# Three Helices on a Deformylase Surface: A Study in Side-Chain Chemistry

## The target and its site

The target is peptide deformylase from a candidate-phylum bacterium, the enzyme that removes the formyl group from the first methionine of new bacterial proteins. The sequence may represent a single domain of it.

Target sequence: MALKIIQEPDTLLHLKCEPVVNFEEAKHIAGELLTVIKSVSKWRNRWLGFAANQIGYSKRIIALRKVKNEYEILVNPILVEKRFPFPSIEKCYSLNPKEKYLVRRYLWTRVKYQDLNSNSREMTLRGPSAIYQEMDHLDGILVSEVGLRIL

The site combines greasy strands with basic edges. Its strands supply Arg83, Pro85, Phe86, Pro87, Ser88, Ile89, Leu102, Arg104, Leu107, Trp108 and Arg126. Nearby loops add Arg46, Phe84, Lys100, Gly127, Pro128 and the stretch from Leu148 to Leu151.

The binder is a minibinder of 75 residues, folded as three helices and rich in glutamate and lysine.

Starting binder: DEEELEELFEEAYESVFEIIEKGDEEFLEAAIEIMEEMEEFIGDDEDELMEAVAKKFEKLKKKAKKALKKVEKKQ

In silico complex, binder last:
Amino acid sequence: MALKIIQEPDTLLHLKCEPVVNFEEAKHIAGELLTVIKSVSKWRNRWLGFAANQIGYSKRIIALRKVKNEYEILVNPILVEKRFPFPSIEKCYSLNPKEKYLVRRYLWTRVKYQDLNSNSREMTLRGPSAIYQEMDHLDGILVSEVGLRIL
Amino acid sequence: DEEELEELFEEAYESVFEIIEKGDEEFLEAAIEIMEEMEEFIGDDEDELMEAVAKKFEKLKKKAKKALKKVEKKQ
Repeated sequence: MALKIIQEPDTLLHLKCEPVVNFEEAKHIAGELLTVIKSVSKWRNRWLGFAANQIGYSKRIIALRKVKNEYEILVNPILVEKRFPFPSIEKCYSLNPKEKYLVRRYLWTRVKYQDLNSNSREMTLRGPSAIYQEMDHLDGILVSEVGLRIL
Repeated sequence: DEEELEELFEEAYESVFEIIEKGDEEFLEAAIEIMEEMEEFIGDDEDELMEAVAKKFEKLKKKAKKALKKVEKKQ
């Protein structure tokens, strides 16, 4: 079955996603997220992420590309530290692909989350802009609502 | 608008300055990589706002690269 990326103005994009308690459900959703992110991955684009609500699930799960061909599923992620404000130019697969936005993000990020086996995890990220947009998606916030449109 | 653009880049210049003072090579390298990736995102559009954004990134990138060379010489 082909996966579809939910497009504005779908109301699902604007709802706050529910925490995950059923990790068998989380594994299913993660599989679909990984399929989507790999289908659009380019070998030189390390800014890639998707939130579960972009593929139809109002659950707090995101997928991030970390480095070449490395992906991480973050369940119930919480940003615990952010430092060094820095501008990011972003677009969103749930919006018009020609629109680009300038947004305040951060060069240093600490995130706590659960893996697919419900084990607690922590990650330190240097310079990825993707996690902030994906966290916003989980809160029903699109980059068009928080960024300055520049194109 | 233009005020928001200026504010964002003022914050970015302060961040780069702070990272330079700390001599943190990994952060300087990360900042440069981000700016290079964003430049690919901008492309060669001739939109006036995109050109202004590109110029601000170029100035910031030059500052970060100069600082990186300084840190590398310290060992």

Structures and outcomes alike were computed, not measured: each binding change reflects how a structure prediction model rated that variant's interface. Each design was compared with the template, the best binder so far, and took its place only if predicted to be better. The starting binder had no confidently predicted placement on the target, so its contacts could not be assigned.

## The three helices and a connecting loop

The first design carried E18I in helix 1 and F57K in helix 3. Neither original residue had a dependable contact. Together, the replacements were likely detrimental to binding the target, relative to the template. No reliable placement emerged. Exchanging an acid for a greasy residue and an aromatic ring for a charge may both have hurt, but the pair cannot be separated.

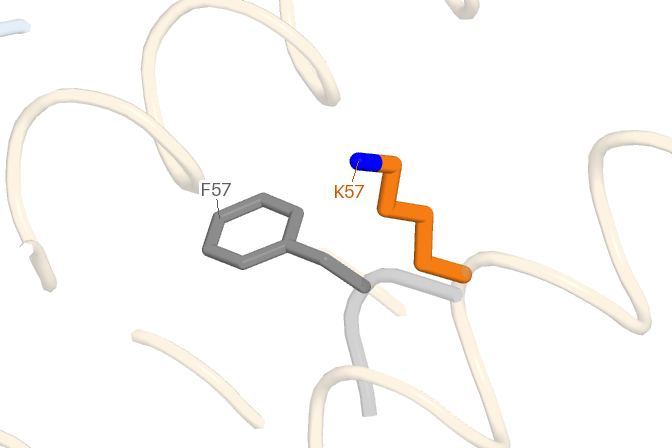
Close-up of F57K, with the old side chain in gray and the new one in orange; target residues are blue wherever they are drawn. Here and below, any dashes link polar atoms that lie close in one sampled model; some don't hold up in repeat predictions, and the text doesn't count them.

D47E lengthened an acidic side chain in the loop between helices 2 and 3, where Asp47 had no assignable contact. Once D47E was in the sequence, affinity was predicted to be lower. The charge was unchanged, so the extra length is the obvious suspect, though no contacts were available to test this.

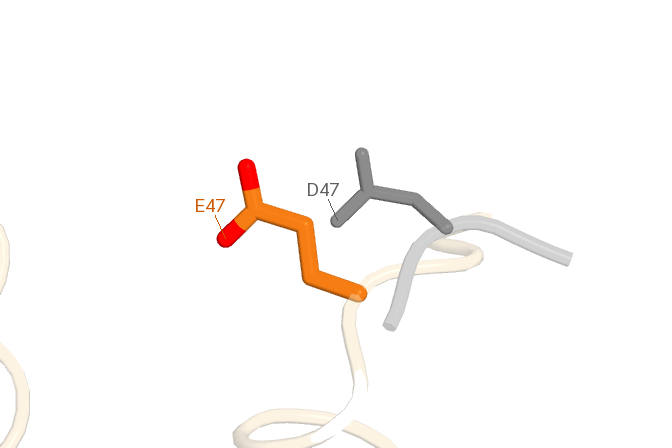
Close-up of D47E in the loop between helices 2 and 3.

The next design paired S15D in helix 1 with E37L in helix 2; again, neither old residue could be assigned a partner. With both applied, binding to the target was presumably reduced. One replacement added a negative charge and the other removed one. Without a dependable placement, their effects could not be told apart.

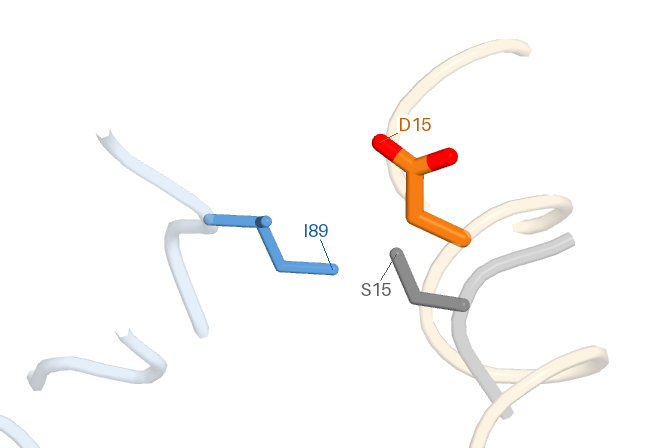
Close-up of S15D, with the target's Ile89 drawn.

A change was then made to the binder at helix 2: A31G, where Ala31 had no settled contact. The predicted outcome for binding was a decline. Glycine is more flexible than alanine and favors helices less, so a loosened helix is a plausible cause.

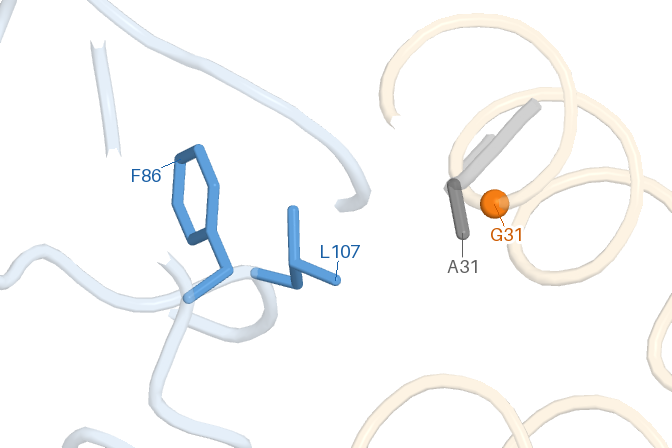
Close-up of A31G, with the target's Phe86 and Leu107 drawn.

## The faces of helices 1 and 2

A12I enlarged a small side chain in helix 1, whose original contacts were unresolved. Note on A12I: predicted binding went down. Both residues are nonpolar, so the added bulk is the likelier problem.

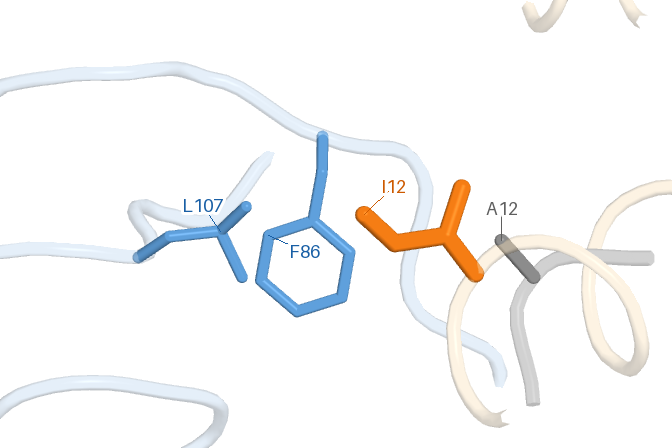
Close-up of A12I, with the target's Phe86 and Leu107 drawn.

K22R, at the end of helix 1, was combined with E37D in helix 2. Neither starting residue had a trustworthy contact. With these replacements, the binder was expected to bind less tightly. Both preserved charge while altering size and reach, so charge alone does not account for the result.

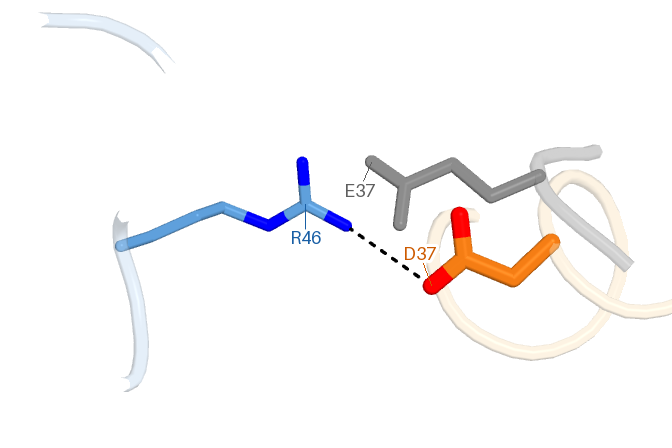
Close-up of E37D, with the target's Arg46 drawn.

L8A in helix 1 and F41E in helix 2 both removed greasy bulk, though neither Leu8 nor Phe41 yet had an assigned partner. The pair was likely detrimental to binding the target, relative to the template. A loss of hydrophobic surface fits this outcome, but the share of each replacement is unknown.

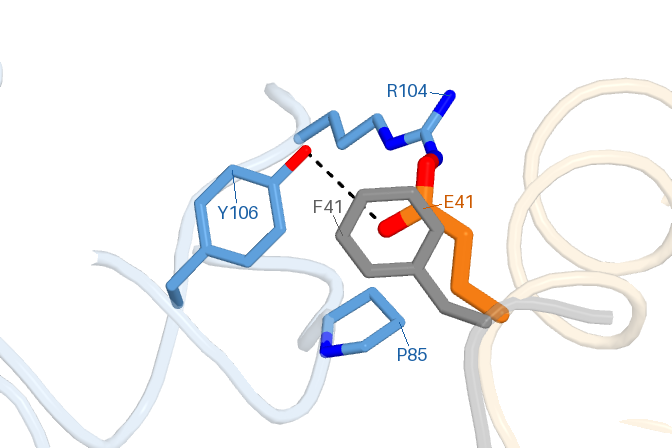
Close-up of F41E, with the target's Pro85, Arg104 and Tyr106 drawn.

Another design placed E4R and V16Q together on helix 1, again starting from residues without settled contacts. Once both were in the sequence, affinity was predicted to be lower. Arginine reversed a charge facing a target with many basic residues, and glutamine put a polar group in place of a greasy one. Either could have contributed.

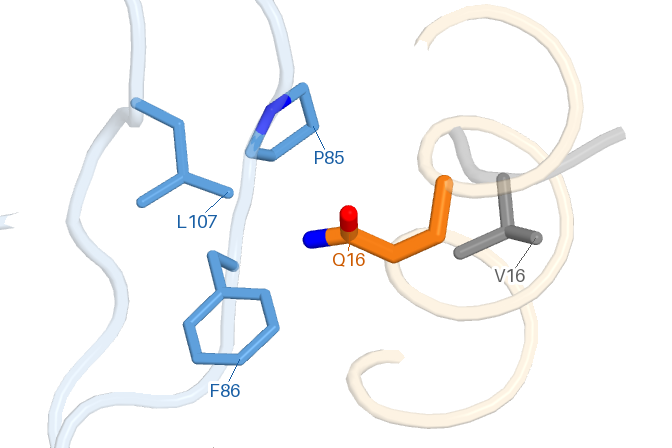
Close-up of V16Q, with the target's Pro85, Phe86 and Leu107 drawn.

## The start of helix 1 and the first loop

L5K, near the start of helix 1, was joined by F27A, early in helix 2. Neither Leu5 nor Phe27 had a confident contact. With both applied, binding to the target was presumably enhanced, and by a large margin, so this design became the template. The binder now had a confident placement. Lys5 lay against the target's Leu102, while Ala27 held no steady contact. Removing two exposed greasy side chains may have helped, but the credit cannot be divided.

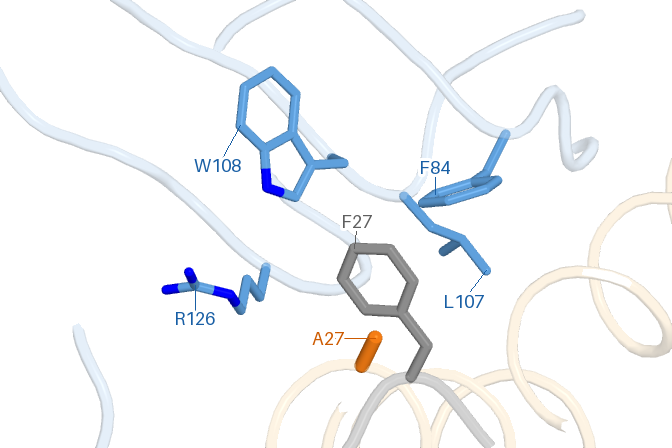
Close-up of F27A, with the target's Phe84, Leu107, Trp108 and Arg126 drawn.

With a placement to consult, D24S and E37K could be read more closely. Asp24, in the loop between helices 1 and 2, made no steady contact; Glu37, in helix 2, rested against the target's Trp47. A change was made to the binder at both positions, and the predicted outcome was a steep decline. The confident placement disappeared. Replacing glutamate with lysine near a basic surface probably invited repulsion, though D24S may share the blame.

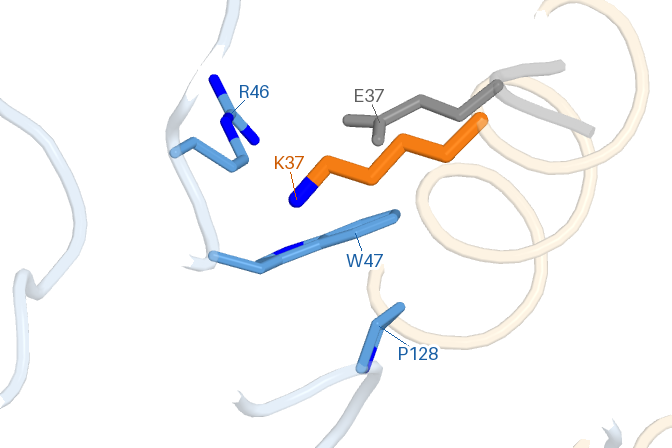
Close-up of E37K, with the target's Arg46, Trp47 and Pro128 drawn.

## Helix 2 opposite Phe86 and Pro128

I34F and F57L came next. Ile34, in helix 2, touched the target's Phe86, Leu107 and Pro128; Phe57, in helix 3, lay on Phe86. Note on I34F with F57L: predicted binding went down. Phe34 added contacts with Ser88 and Gly127, whereas Leu57 kept only a marginal one with Ile89. The binder's Phe9 also lost Leu102. The larger ring at 34 may have disturbed the fit, or the lost ring at 57 may have mattered; the pair leaves this open.

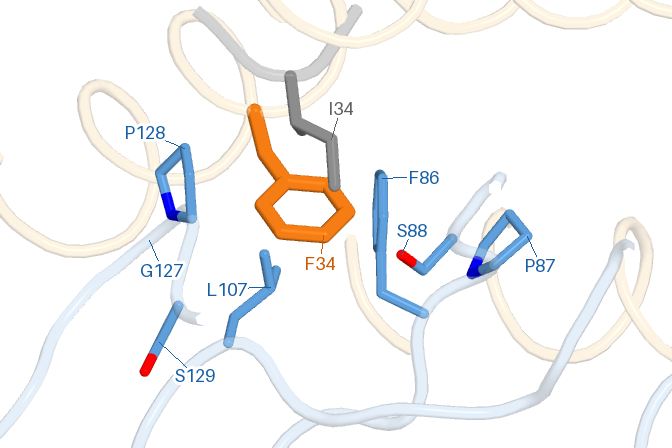
Close-up of I34F, with target residues including Phe86, Leu107, Gly127 and Pro128 drawn.

E4D shortened an acid in helix 1 that had rested on the target's Leu148, and I34M replaced the same Ile34 with a longer, flexible side chain. With these replacements, the binder was expected to bind less tightly. Asp4 lost its steady contact, perhaps through its shorter reach. Met34 met Phe86, Pro87 and Arg104, but the whole placement shifted, so neither change can be singled out.

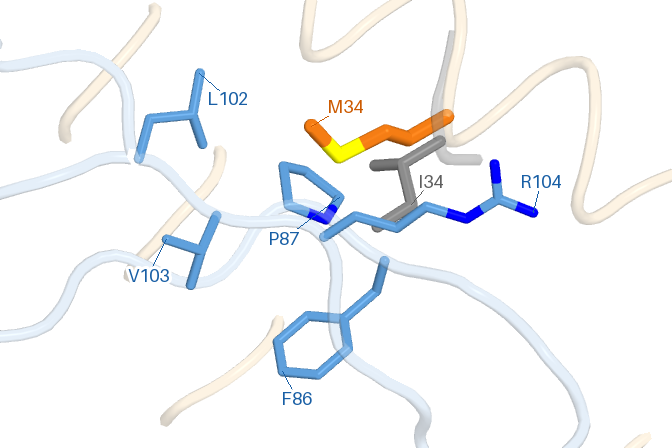
Close-up of I34M, with target residues including Phe86, Pro87 and Arg104 drawn.

L8A returned, now with E37Q. Leu8 filled space against the target's Pro87, Leu102 and Arg104, while Glu37 still touched Trp47. The pair was likely very detrimental to binding the target, relative to the template. Again the confident placement was lost. Alanine has far less greasy surface than leucine, and glutamine lacks glutamate's charge; both losses are plausible causes.

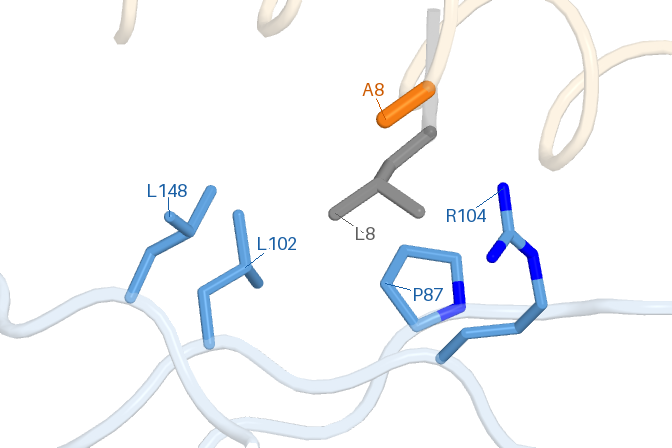
Close-up of L8A, with the target's Pro87, Leu102, Arg104 and Leu148 drawn.

I34S then tested position 34 alone, replacing the isoleucine that touched Phe86, Leu107 and Pro128 with a small polar residue. Once I34S was in the sequence, affinity was predicted to be higher, and it was carried into the template. Ser34 kept only Phe86, and the binder's Glu33 let go of Trp47. The contact list therefore does not explain the gain; relief from crowding is one possibility.

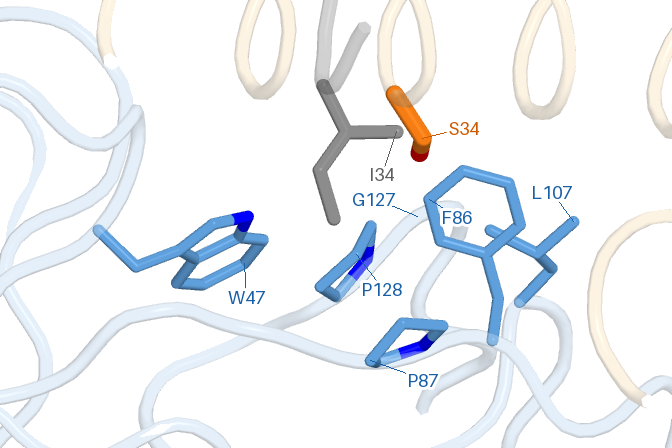
Close-up of I34S, with target residues including Phe86, Leu107 and Pro128 drawn.

## The first loop and the neighboring helix faces

D24N removed a charge from the first loop without much change in size. Asp24 had no steady contact with the target. With D24N applied, binding was presumably reduced, and severely. Asn24 made no steady contact either, though the binder's Leu8 lost Pro87. The missing negative charge may matter at a distance, but the contacts do not show how.

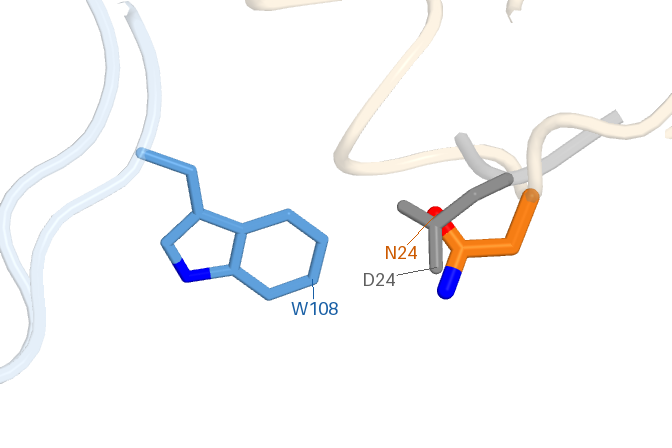
Close-up of D24N, with the target's Trp108 drawn.

At the other side of that loop, a change was made to the binder near the end of helix 1: E18D. Glu18 had lain against the target's Phe84. The predicted outcome for binding was essentially no change, and the template kept its glutamate. Asp18 only grazed Phe84, suggesting that this contact carries little weight when the negative charge is retained.

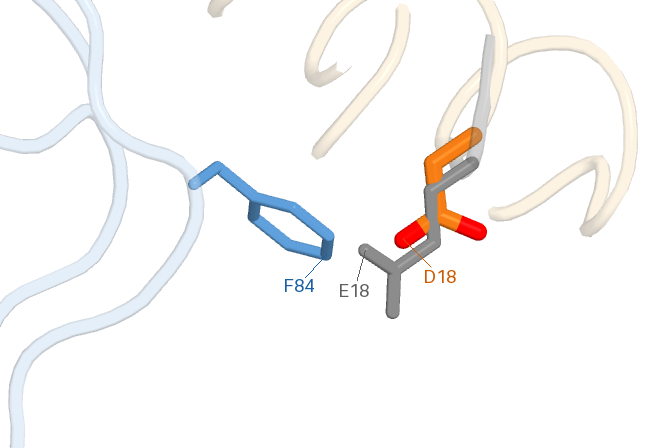
Close-up of E18D, with the target's Phe84 drawn.

A31Y put a large aromatic ring in helix 2, where Ala31 had only brushed the target's Leu107. Note on A31Y: predicted binding went down sharply. The confident placement vanished, most simply because there was no room for so large a side chain.

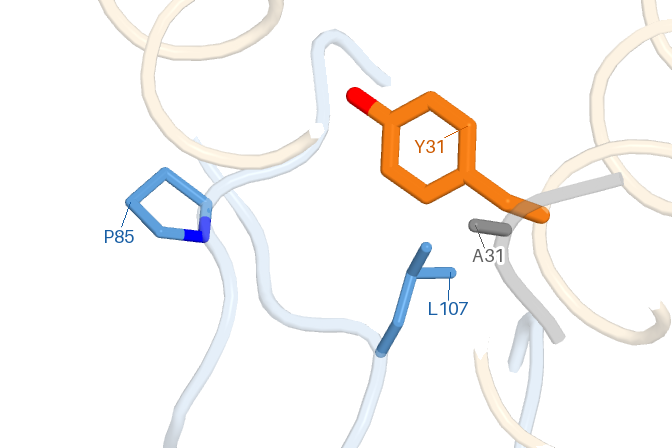
Close-up of A31Y, with the target's Pro85 and Leu107 drawn.

## The end of helix 2 and the strand beyond

I42L, at the end of helix 2, was combined with D45S in the following loop. Neither old residue steadily touched the target. With these replacements, the binder was expected to bind more tightly, and both entered the template. The new residues made no steady contacts themselves. Elsewhere, Lys5 gained Leu148 and Met50 gained Ile150, so the benefit may be indirect, and its source within the pair is unresolved.

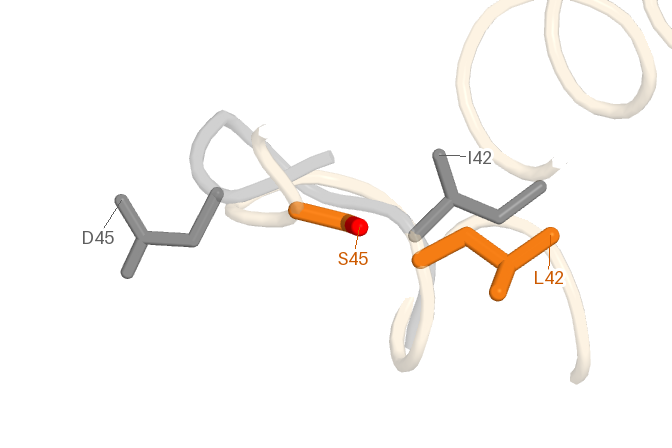
Close-up of I42L and D45S at the end of helix 2.

V16I and F41E formed the next pair. Val16, in helix 1, lay on the target's Phe86; Phe41, in helix 2, covered Ile89, Lys100, Ile150 and Leu151. Together they were likely detrimental to binding the target, relative to the template. Ile16 kept Phe86. Glu41 formed a salt bridge with Lys100 and still touched Ile89, but lost Ile150 and Leu151. The new charge pair apparently did not repay the lost greasy contact, although V16I may also have contributed.

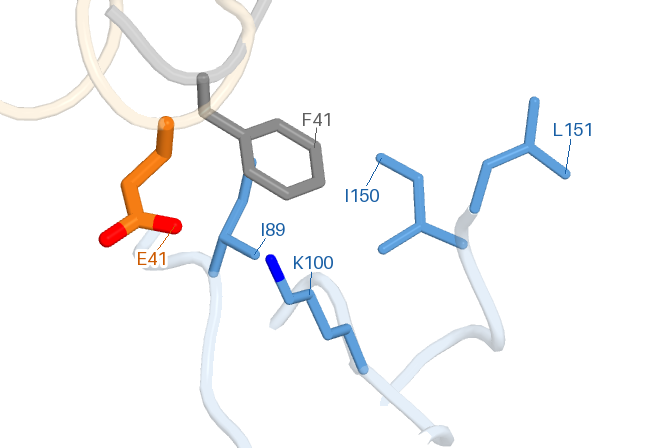
Close-up of F41E, with the target's Ile89, Lys100, Ile150 and Leu151 drawn.

## The assembled interface

The best design overall was the template carrying L5K, F27A, I34S, I42L and D45S. It was predicted to bind far better than the starting binder, with a confident placement.

Best design: DEEEKEELFEEAYESVFEIIEKGDEEALEAAIESMEEMEEFLGDSEDELMEAVAKKFEKLKKKAKKALKKVEKKQ

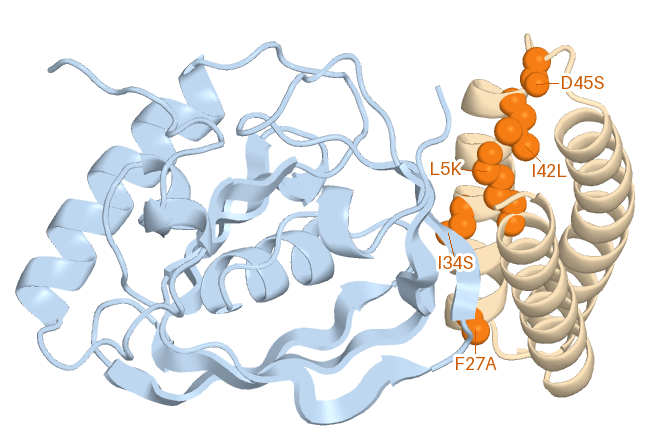
The whole complex, with the target in pale blue, the binder in pale orange and the side chains that differ from the start shown as orange spheres.

## What this target wants from a binder

The predictions favor a greasy center with acidic edges. From helix 1, Leu8, Phe9, Ala12 and Val16 cover the target's Phe86, Pro87 and Leu102. Leucine suits position 8, and position 12 appears to need a small residue. In helix 2, Met38 and Phe41 cover Ile89, with Phe41 reaching Ile150 and Leu151. Glutamate at 41 fared worse in both pairs that carried it. Phe57, from helix 3, adds an aromatic contact with Phe86.

Around this center, acids answer the target's arginines: Glu11 pairs with Arg104, Glu26 with Arg126 and Glu37 with Arg46. Every replacement at 37 accompanied a decline, though always alongside another change. Asp24 is best kept despite having no steady contact, while position 18 tolerates either acid. Lys22 sits near Arg83, a like-charge pairing that a neutral residue might ease; that remains untested.

Space matters as much as charge. Position 31 favors alanine over both glycine and tyrosine, and position 34 favors serine over isoleucine. The larger residues tried at 34 also fared worse, but only in company. What to avoid, then, is bulk where the helices sit close, added positive charge near the arginines, and the loss of greasy side chains at the center.